# Binder edits against a YbjN domain-containing protein

The target is a YbjN domain-containing protein from Bacteroidales.

Target sequence: MRQEEIVNEIIKKCGNAEIIPSMGWHFMYNGRNFFYITGKDDGMIRFCIPHLVKADGYDVTQLSEAINDTNRSVKFIKVVKLDCGSVSLNYDHKTSPDETAADIVSHIITALDFASAYLLNKLKRK

Starting binder sequence: SEEAREELVDAIADAYVQLVWEQHRLRVAGLEGRGFVLRVDPENPEALRLVARAMAILEEGRRSGDPAEAFRRVRREFRRWVRRWLARRR

A model of the two together, with the target as the first chain:
Amino acid sequence: MRQEEIVNEIIKKCGNAEIIPSMGWHFMYNGRNFFYITGKDDGMIRFCIPHLVKADGYDVTQLSEAINDTNRSVKFIKVVKLDCGSVSLNYDHKTSPDETAADIVSHIITALDFASAYLLNKLKRK
Amino acid sequence: SEEAREELVDAIADAYVQLVWEQHRLRVAGLEGRGFVLRVDPENPEALRLVARAMAILEEGRRSGDPAEAFRRVRREFRRWVRRWLARRR
């Protein structure tokens, strides 16, 4: 699966993609910054939503519970709190020779969008 | 807009810092060669130097017991690099 095939599917679904040298591709979807990470790997790709939530805006227990609830309730996605207090969502996918970009890209973006909505909805609850 | 540009800079920087942080954690565990690691482009000398400095900052923070500050220092380095890149593009 080649990088250009993945980018073509991003553009098809989201209408935009911009290269970020040495890192990957940035695109906007549903008002959020998404990234397709193209670093050197062993047939793995990452899509992510970095900087979704800043931890300092929430009670520590509330945030921990929301992250855990999302991780155990939503498939495929890891919600991570970085040491700087930023919260990001990752979808890491190991590619296989039989897959096409059309098989996976729309699903990955949809899964990330769903997980972000789930986490944010959980944070609105007390 | 300036606000949208700064939000993009933050997002790019956090995505980069996350990659370097993951590499550092695997290195500390002695598992770097056995895990799946997304690496910043090793053929870009500027990226190599920035990653090397970032790894050193993260290791210093681990040893000194202040990993959050180390992460924020690395984030500032990547924000600076991203801003320079965005300025050149214009």

All structures and binding outcomes here are computed, not measured.

## Variant 1: F71Y

In which direction, if any, does F71Y move binding relative to the starting design, our first parent?

Prediction: No directional change. In helix 3 of the binder, Phe71 rests against the target's Leu82, Asp83 and Cys84. Tyrosine keeps the ring and adds a hydroxyl, but it makes no new hydrogen bond to the target and loses touch with Leu82. The parent stays.

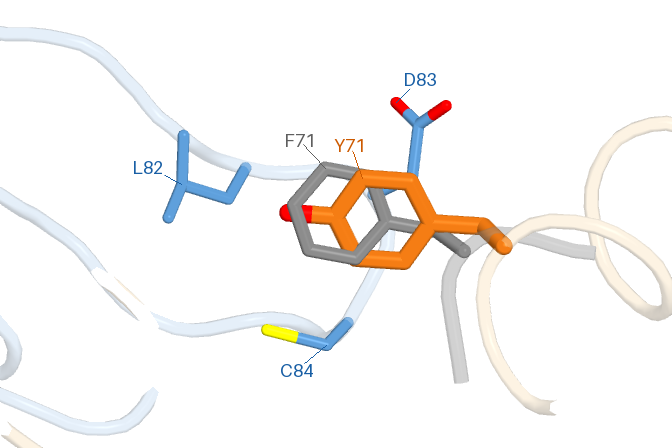
F71Y beside target Leu82, Asp83 and Cys84, with the old side chain gray, the new one orange and target residues blue. Dashes in these pictures mark polar contacts in a single prediction; the discussion ignores those that don't recur across predictions.

## Variant 2: Y16L

Is Y16L an upgrade?

Prediction: No, more of a sidegrade. Tyr16, in binder helix 1, lies against target Ser22 and Met23 and hydrogen-bonds to the backbone of Pro21 and Met23. Leucine, with neither ring nor hydroxyl, keeps only the packing with Met23. This parent appears able to spare the rest, but with nothing to favor the edit, Tyr16 remains.

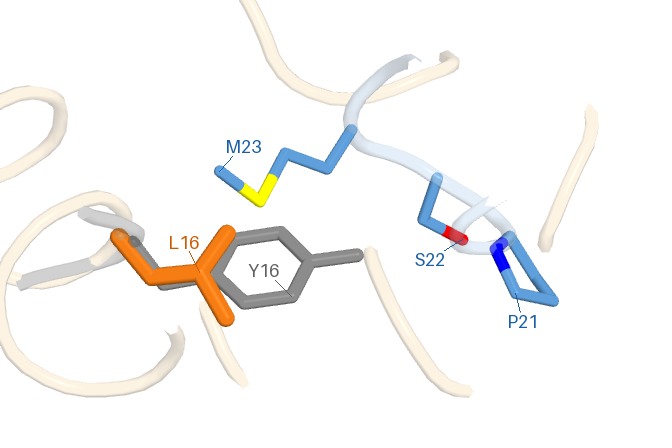
Y16L with target Pro21, Ser22 and Met23.

## Variant 3: A47L

How does A47L rate: helps, hurts, or neutral?

Prediction: Helps. Ala47, in binder helix 2, has no lasting contact with the target, whereas the longer leucine reaches Pro21 in a target loop. Proline's ring offers a nonpolar surface, and covering it plausibly explains the gain. Helix 1 may also contribute, as binder Ala15, Tyr16 and Leu19 now meet target Phe35, Ile20 and Met23, respectively. A47L is carried forward into the parent.

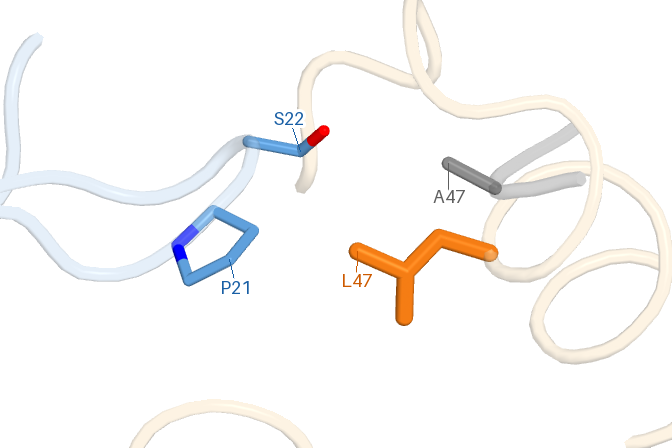
A47L with target Pro21 and Ser22.

## Variant 4: F71Q

Which way, if at all, does binding shift with F71Q?

Prediction: Upward, binding improves. Like the phenylalanine it replaces, Gln71 in helix 3 fits against target Leu82, Asp83 and Cys84. Its amide also hydrogen-bonds to the backbone of Asp83 and Cys84, which neither phenylalanine nor tyrosine does. This target loop seems to reward a side chain that can pair with its exposed backbone. The parent becomes A47L+F71Q.

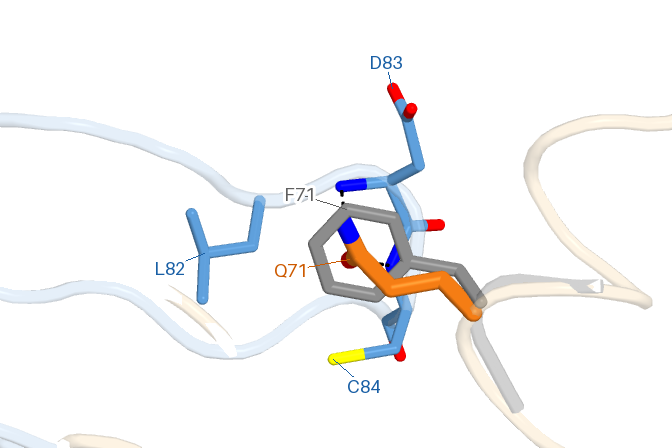
F71Q with target Leu82, Asp83 and Cys84.

## Variant 5: Q18L

Is Q18L an upgrade on this parent?

Prediction: No, a sidegrade. Gln18, in binder helix 1, touches target Leu82 and hydrogen-bonds to Asn90. Leucine cannot form that bond and only grazes the target strands at Arg46, Val80, Leu82, Ser88 and Asn90. New contacts from binder Arg75 to target Cys84 and Ser86 may offset the loss. Gln18 stays.

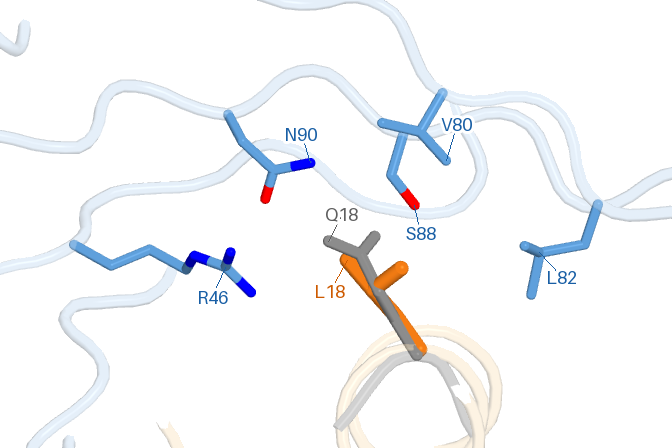
Q18L with target Arg46, Val80, Leu82, Ser88 and Asn90.

## Variant 6: Q18M

Does Q18M help, hurt, or come out neutral?

Prediction: Neutral. Methionine also gives up the hydrogen bond to target Asn90, but its flexible, nonpolar chain settles against Val80 and Leu82. Taken with the leucine result, this suggests that the bond to Asn90 is dispensable and that a greasier side chain earns nothing extra. The parent is unchanged.

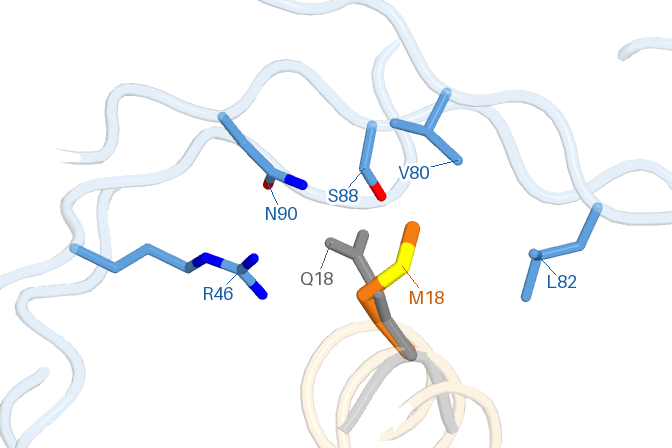
Q18M with target Arg46, Val80, Leu82, Ser88 and Asn90.

## Variant 7: V37G

For the V37G variant, what is the direction of any change in binding?

Prediction: No change either way. Val37, in the binder's loop, only brushes target Gly39, and glycine is similarly marginal beside Gly39 and Lys40. The valine side chain probably contributes too little to the interface to be missed. The edit is not kept.

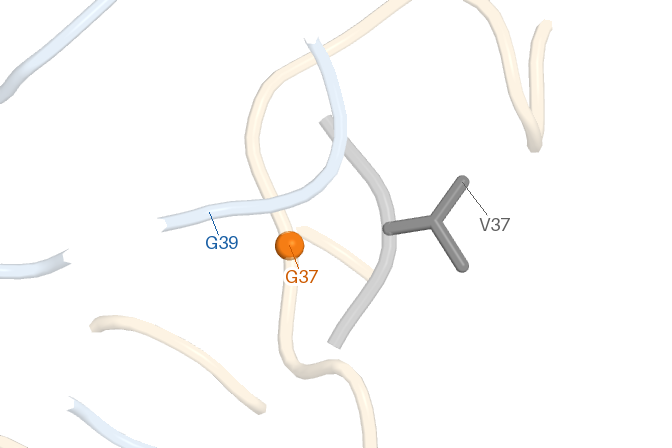
V37G with target Gly39.

## Variant 8: E22Y

Does E22Y count as an upgrade?

Prediction: No, closer to a sidegrade. Glu22, in binder helix 1, forms a salt bridge with target Arg46, while the uncharged tyrosine finds no stable partner. Surface salt bridges often yield little net benefit because water competes for both charges, which may be why this one can go. The parent keeps Glu22.

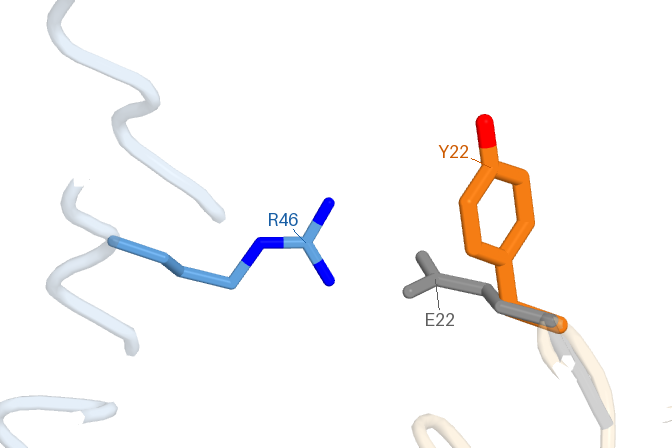
E22Y with target Arg46.

## Variant 9: R39E

Is R39E helpful, harmful, or neutral?

Prediction: Neutral. Arg39, in the binder's loop, just skims target Ser22 and Asp41. With the charge reversed, Glu39 lies alongside target Lys40 and forms a salt bridge with it. The attraction may be canceled by the cost of holding flexible side chains in place. Arg39 is retained.

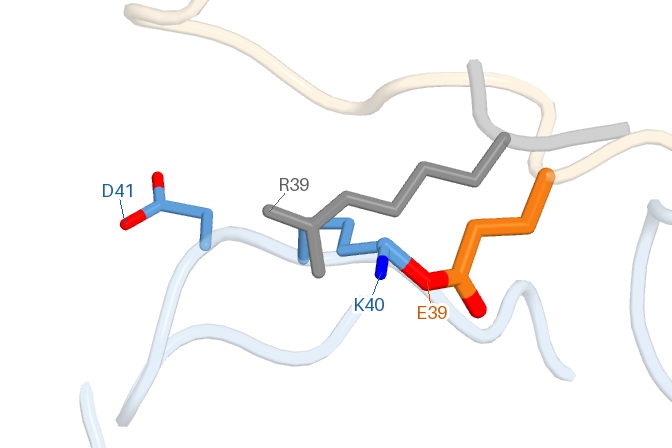
R39E with target Lys40 and Asp41.

## Variant 10: V40H

In which direction, if any, does V40H move binding?

Prediction: Upward, binding strengthens. The edited residue's own contacts do not explain this, since Val40 in the binder's loop sits against target Ser22 and histidine hardly reaches it.

Its neighbors change, however. Binder Leu38 now meets target Ser22, binder Arg39 forms a backbone-to-backbone hydrogen bond with that serine as binder Asp41 loses its own bond to it, and binder Asn44 touches target Pro21. Histidine may favor a loop shape that fits this part of the target better. The parent becomes A47L+F71Q+V40H.

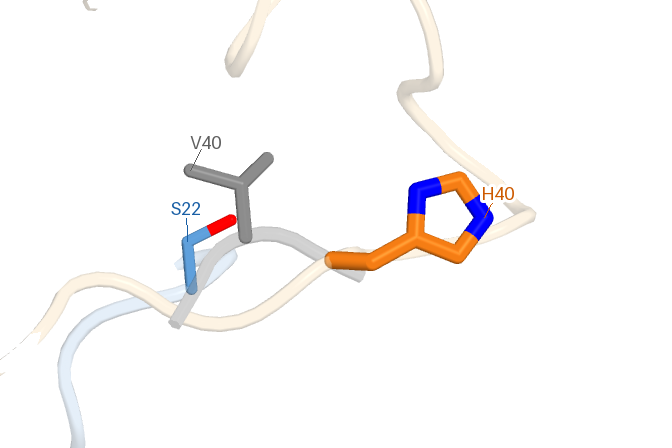
V40H with target Ser22.

## Variant 11: R39T

Is R39T an upgrade?

Prediction: No, more of a sidegrade. In this parent, Arg39 hydrogen-bonds to target Ser22 through the binder loop's backbone, and Thr39 does the same. Because the bonding uses main-chain atoms, side-chain identity probably matters little here. The parent stands.

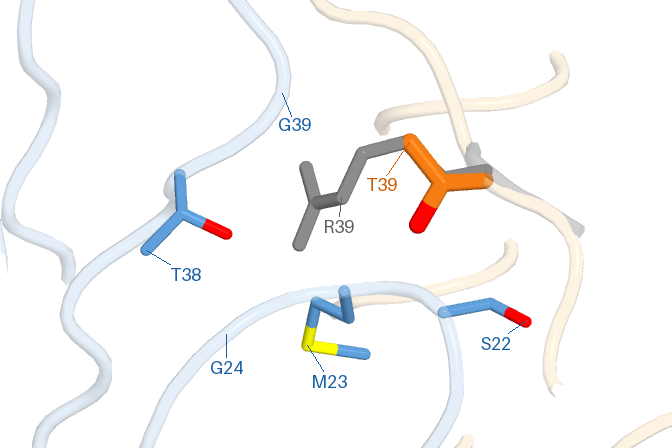
R39T with target Ser22, Met23, Gly24, Thr38 and Gly39.

## Variant 12: I12R

How does I12R rate: helps, hurts, or neutral?

Prediction: Hurts. Ile12, in binder helix 1, nestles against the nonpolar target residues Ile20 and Phe35. Arginine still touches them and adds a salt bridge to target Glu18 and a hydrogen bond to His26. Meanwhile, binder Arg89 loses its salt bridge to Glu18, and binder Trp85 comes away from Ile20. The likely reading is that arginine displaces useful neighbors while bringing a charge onto a hydrophobic patch. Ile12 stays.

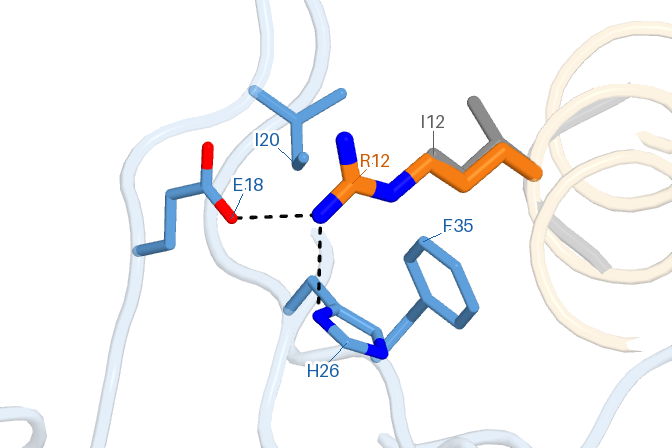
I12R with target Glu18, Ile20, His26 and Phe35.

## Variant 13: Y16F

Which way, if at all, does binding shift with Y16F?

Prediction: No directional change. Tyr16 in helix 1 now lies against target Ile20 and Met23 and hydrogen-bonds to the backbone of Pro21. Phenylalanine loses that bond but preserves the packing, so the hydroxyl appears optional, although new contacts between the binder's loop and target Gly39 and Lys40 could be compensating. The parent keeps Tyr16.

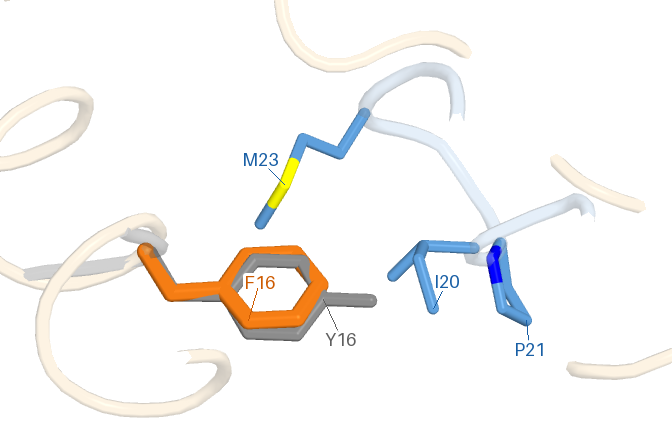
Y16F with target Ile20, Pro21 and Met23.

## Variant 14: Y16L

Is Y16L an upgrade on the present parent?

Prediction: No, a large downgrade. Leucine at this helix 1 position keeps target Met23 but loses Ile20 and the hydrogen bond to Pro21. The losses spread: binder Leu47 and Trp81 part from target Pro21, and binder Leu38 from target Ser22.

Since phenylalanine is tolerated, the missing ring is the likelier cause. The same edit is neutral in the starting design, which lacks those particular neighboring contacts, so the ring may matter only once it supports this arrangement around the target loop. Tyr16 stays.

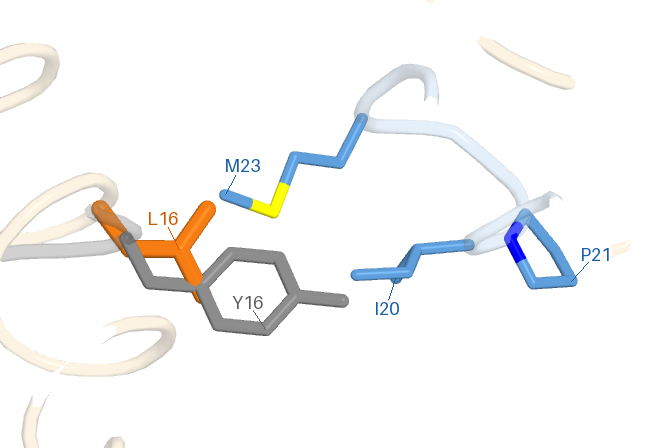
Y16L with target Ile20, Pro21 and Met23.

## Variant 15: Q71E

Does Q71E help, hurt, or come out neutral?

Prediction: Neutral. Glu71 in helix 3 retains glutamine's packing with target Leu82, Asp83 and Cys84 and also hydrogen-bonds to the backbone of Asp83 and Cys84. Its negative charge sits near that of Asp83 with no evident penalty. This fits the idea that backbone bonding is what counts here. Gln71 is retained.

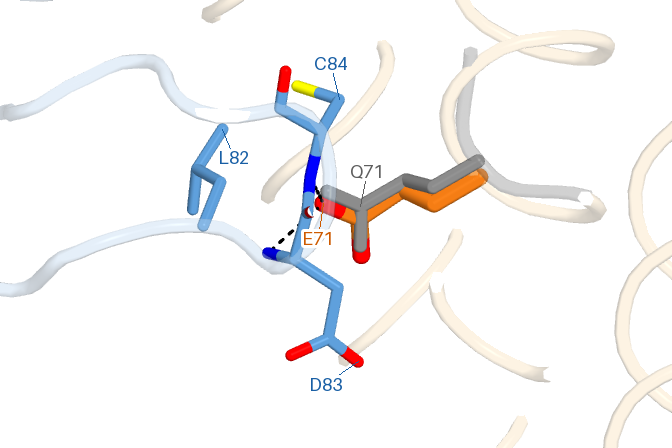
Q71E with target Leu82, Asp83 and Cys84.

## Variant 16: D14N

For the D14N variant, what is the direction of any change in binding?

Prediction: Neither up nor down. Asp14, in binder helix 1, touches and hydrogen-bonds to target His51 and Ser86. Asparagine has nearly the same shape and preserves these interactions, suggesting that the site does not need the negative charge. The edit is not carried forward.

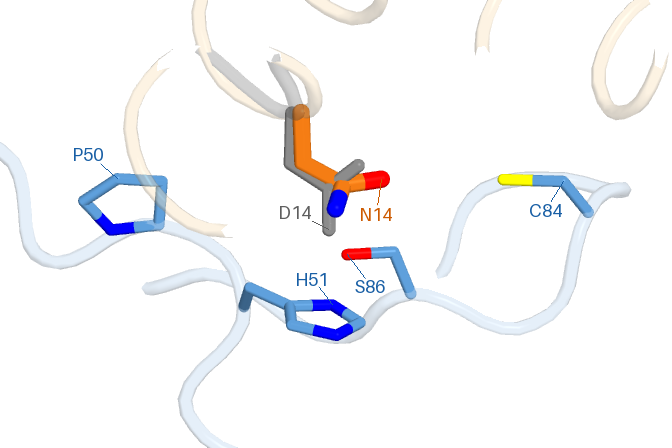
D14N with target Pro50, His51, Cys84 and Ser86.

## Variant 17: A68Y

Does A68Y count as an upgrade?

Prediction: No, a sidegrade. Ala68, in binder helix 3, already touches target Asp83, and the much larger tyrosine reaches no further partner. Its extra bulk apparently goes unused, and the parent stays.

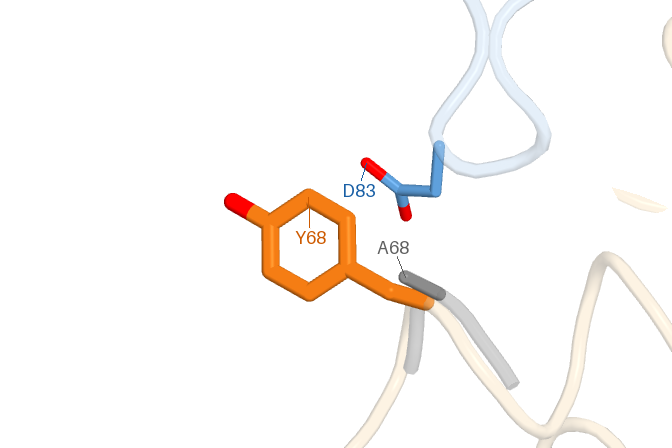
A68Y with target Asp83.

## What does this target want from a binder?

The best design overall is A47L+F71Q+V40H. It is predicted to bind far better than the start, with a confidently modeled interface.

Final binder sequence: SEEAREELVDAIADAYVQLVWEQHRLRVAGLEGRGFVLRHDPENPELLRLVARAMAILEEGRRSGDPAEAQRRVRREFRRWVRRWLARRR

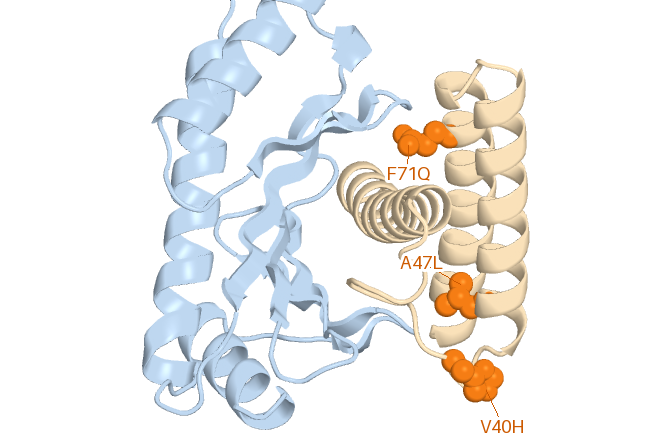
The whole final complex, with the target pale blue, the binder pale orange and the side chains of A47L+F71Q+V40H as orange spheres.

The predictions favor nonpolar cover over target Ile20, Pro21, Met23 and Phe35. On the binder, that means a hydrophobic residue such as isoleucine at 12, an aromatic ring at 16 and leucine at 47, with Trp81 and Trp85 alongside. They also favor histidine at 40, perhaps for the way the loop then meets target Ser22.

Elsewhere they favor well-placed polar groups. Glutamine or glutamate at binder position 71 can bond to the backbone of target Asp83 and Cys84, and either aspartate or asparagine at 14 suits target His51 and Ser86. Binder positions 18, 22, 37, 39 and 68 tolerate the edits tried without predicted gain.

The predictions argue against arginine at 12, and against removing the ring at 16 once neighboring residues have gathered around target Pro21. A new salt bridge is no assurance of better predicted binding, so each edit is best judged together with the contacts it changes around it.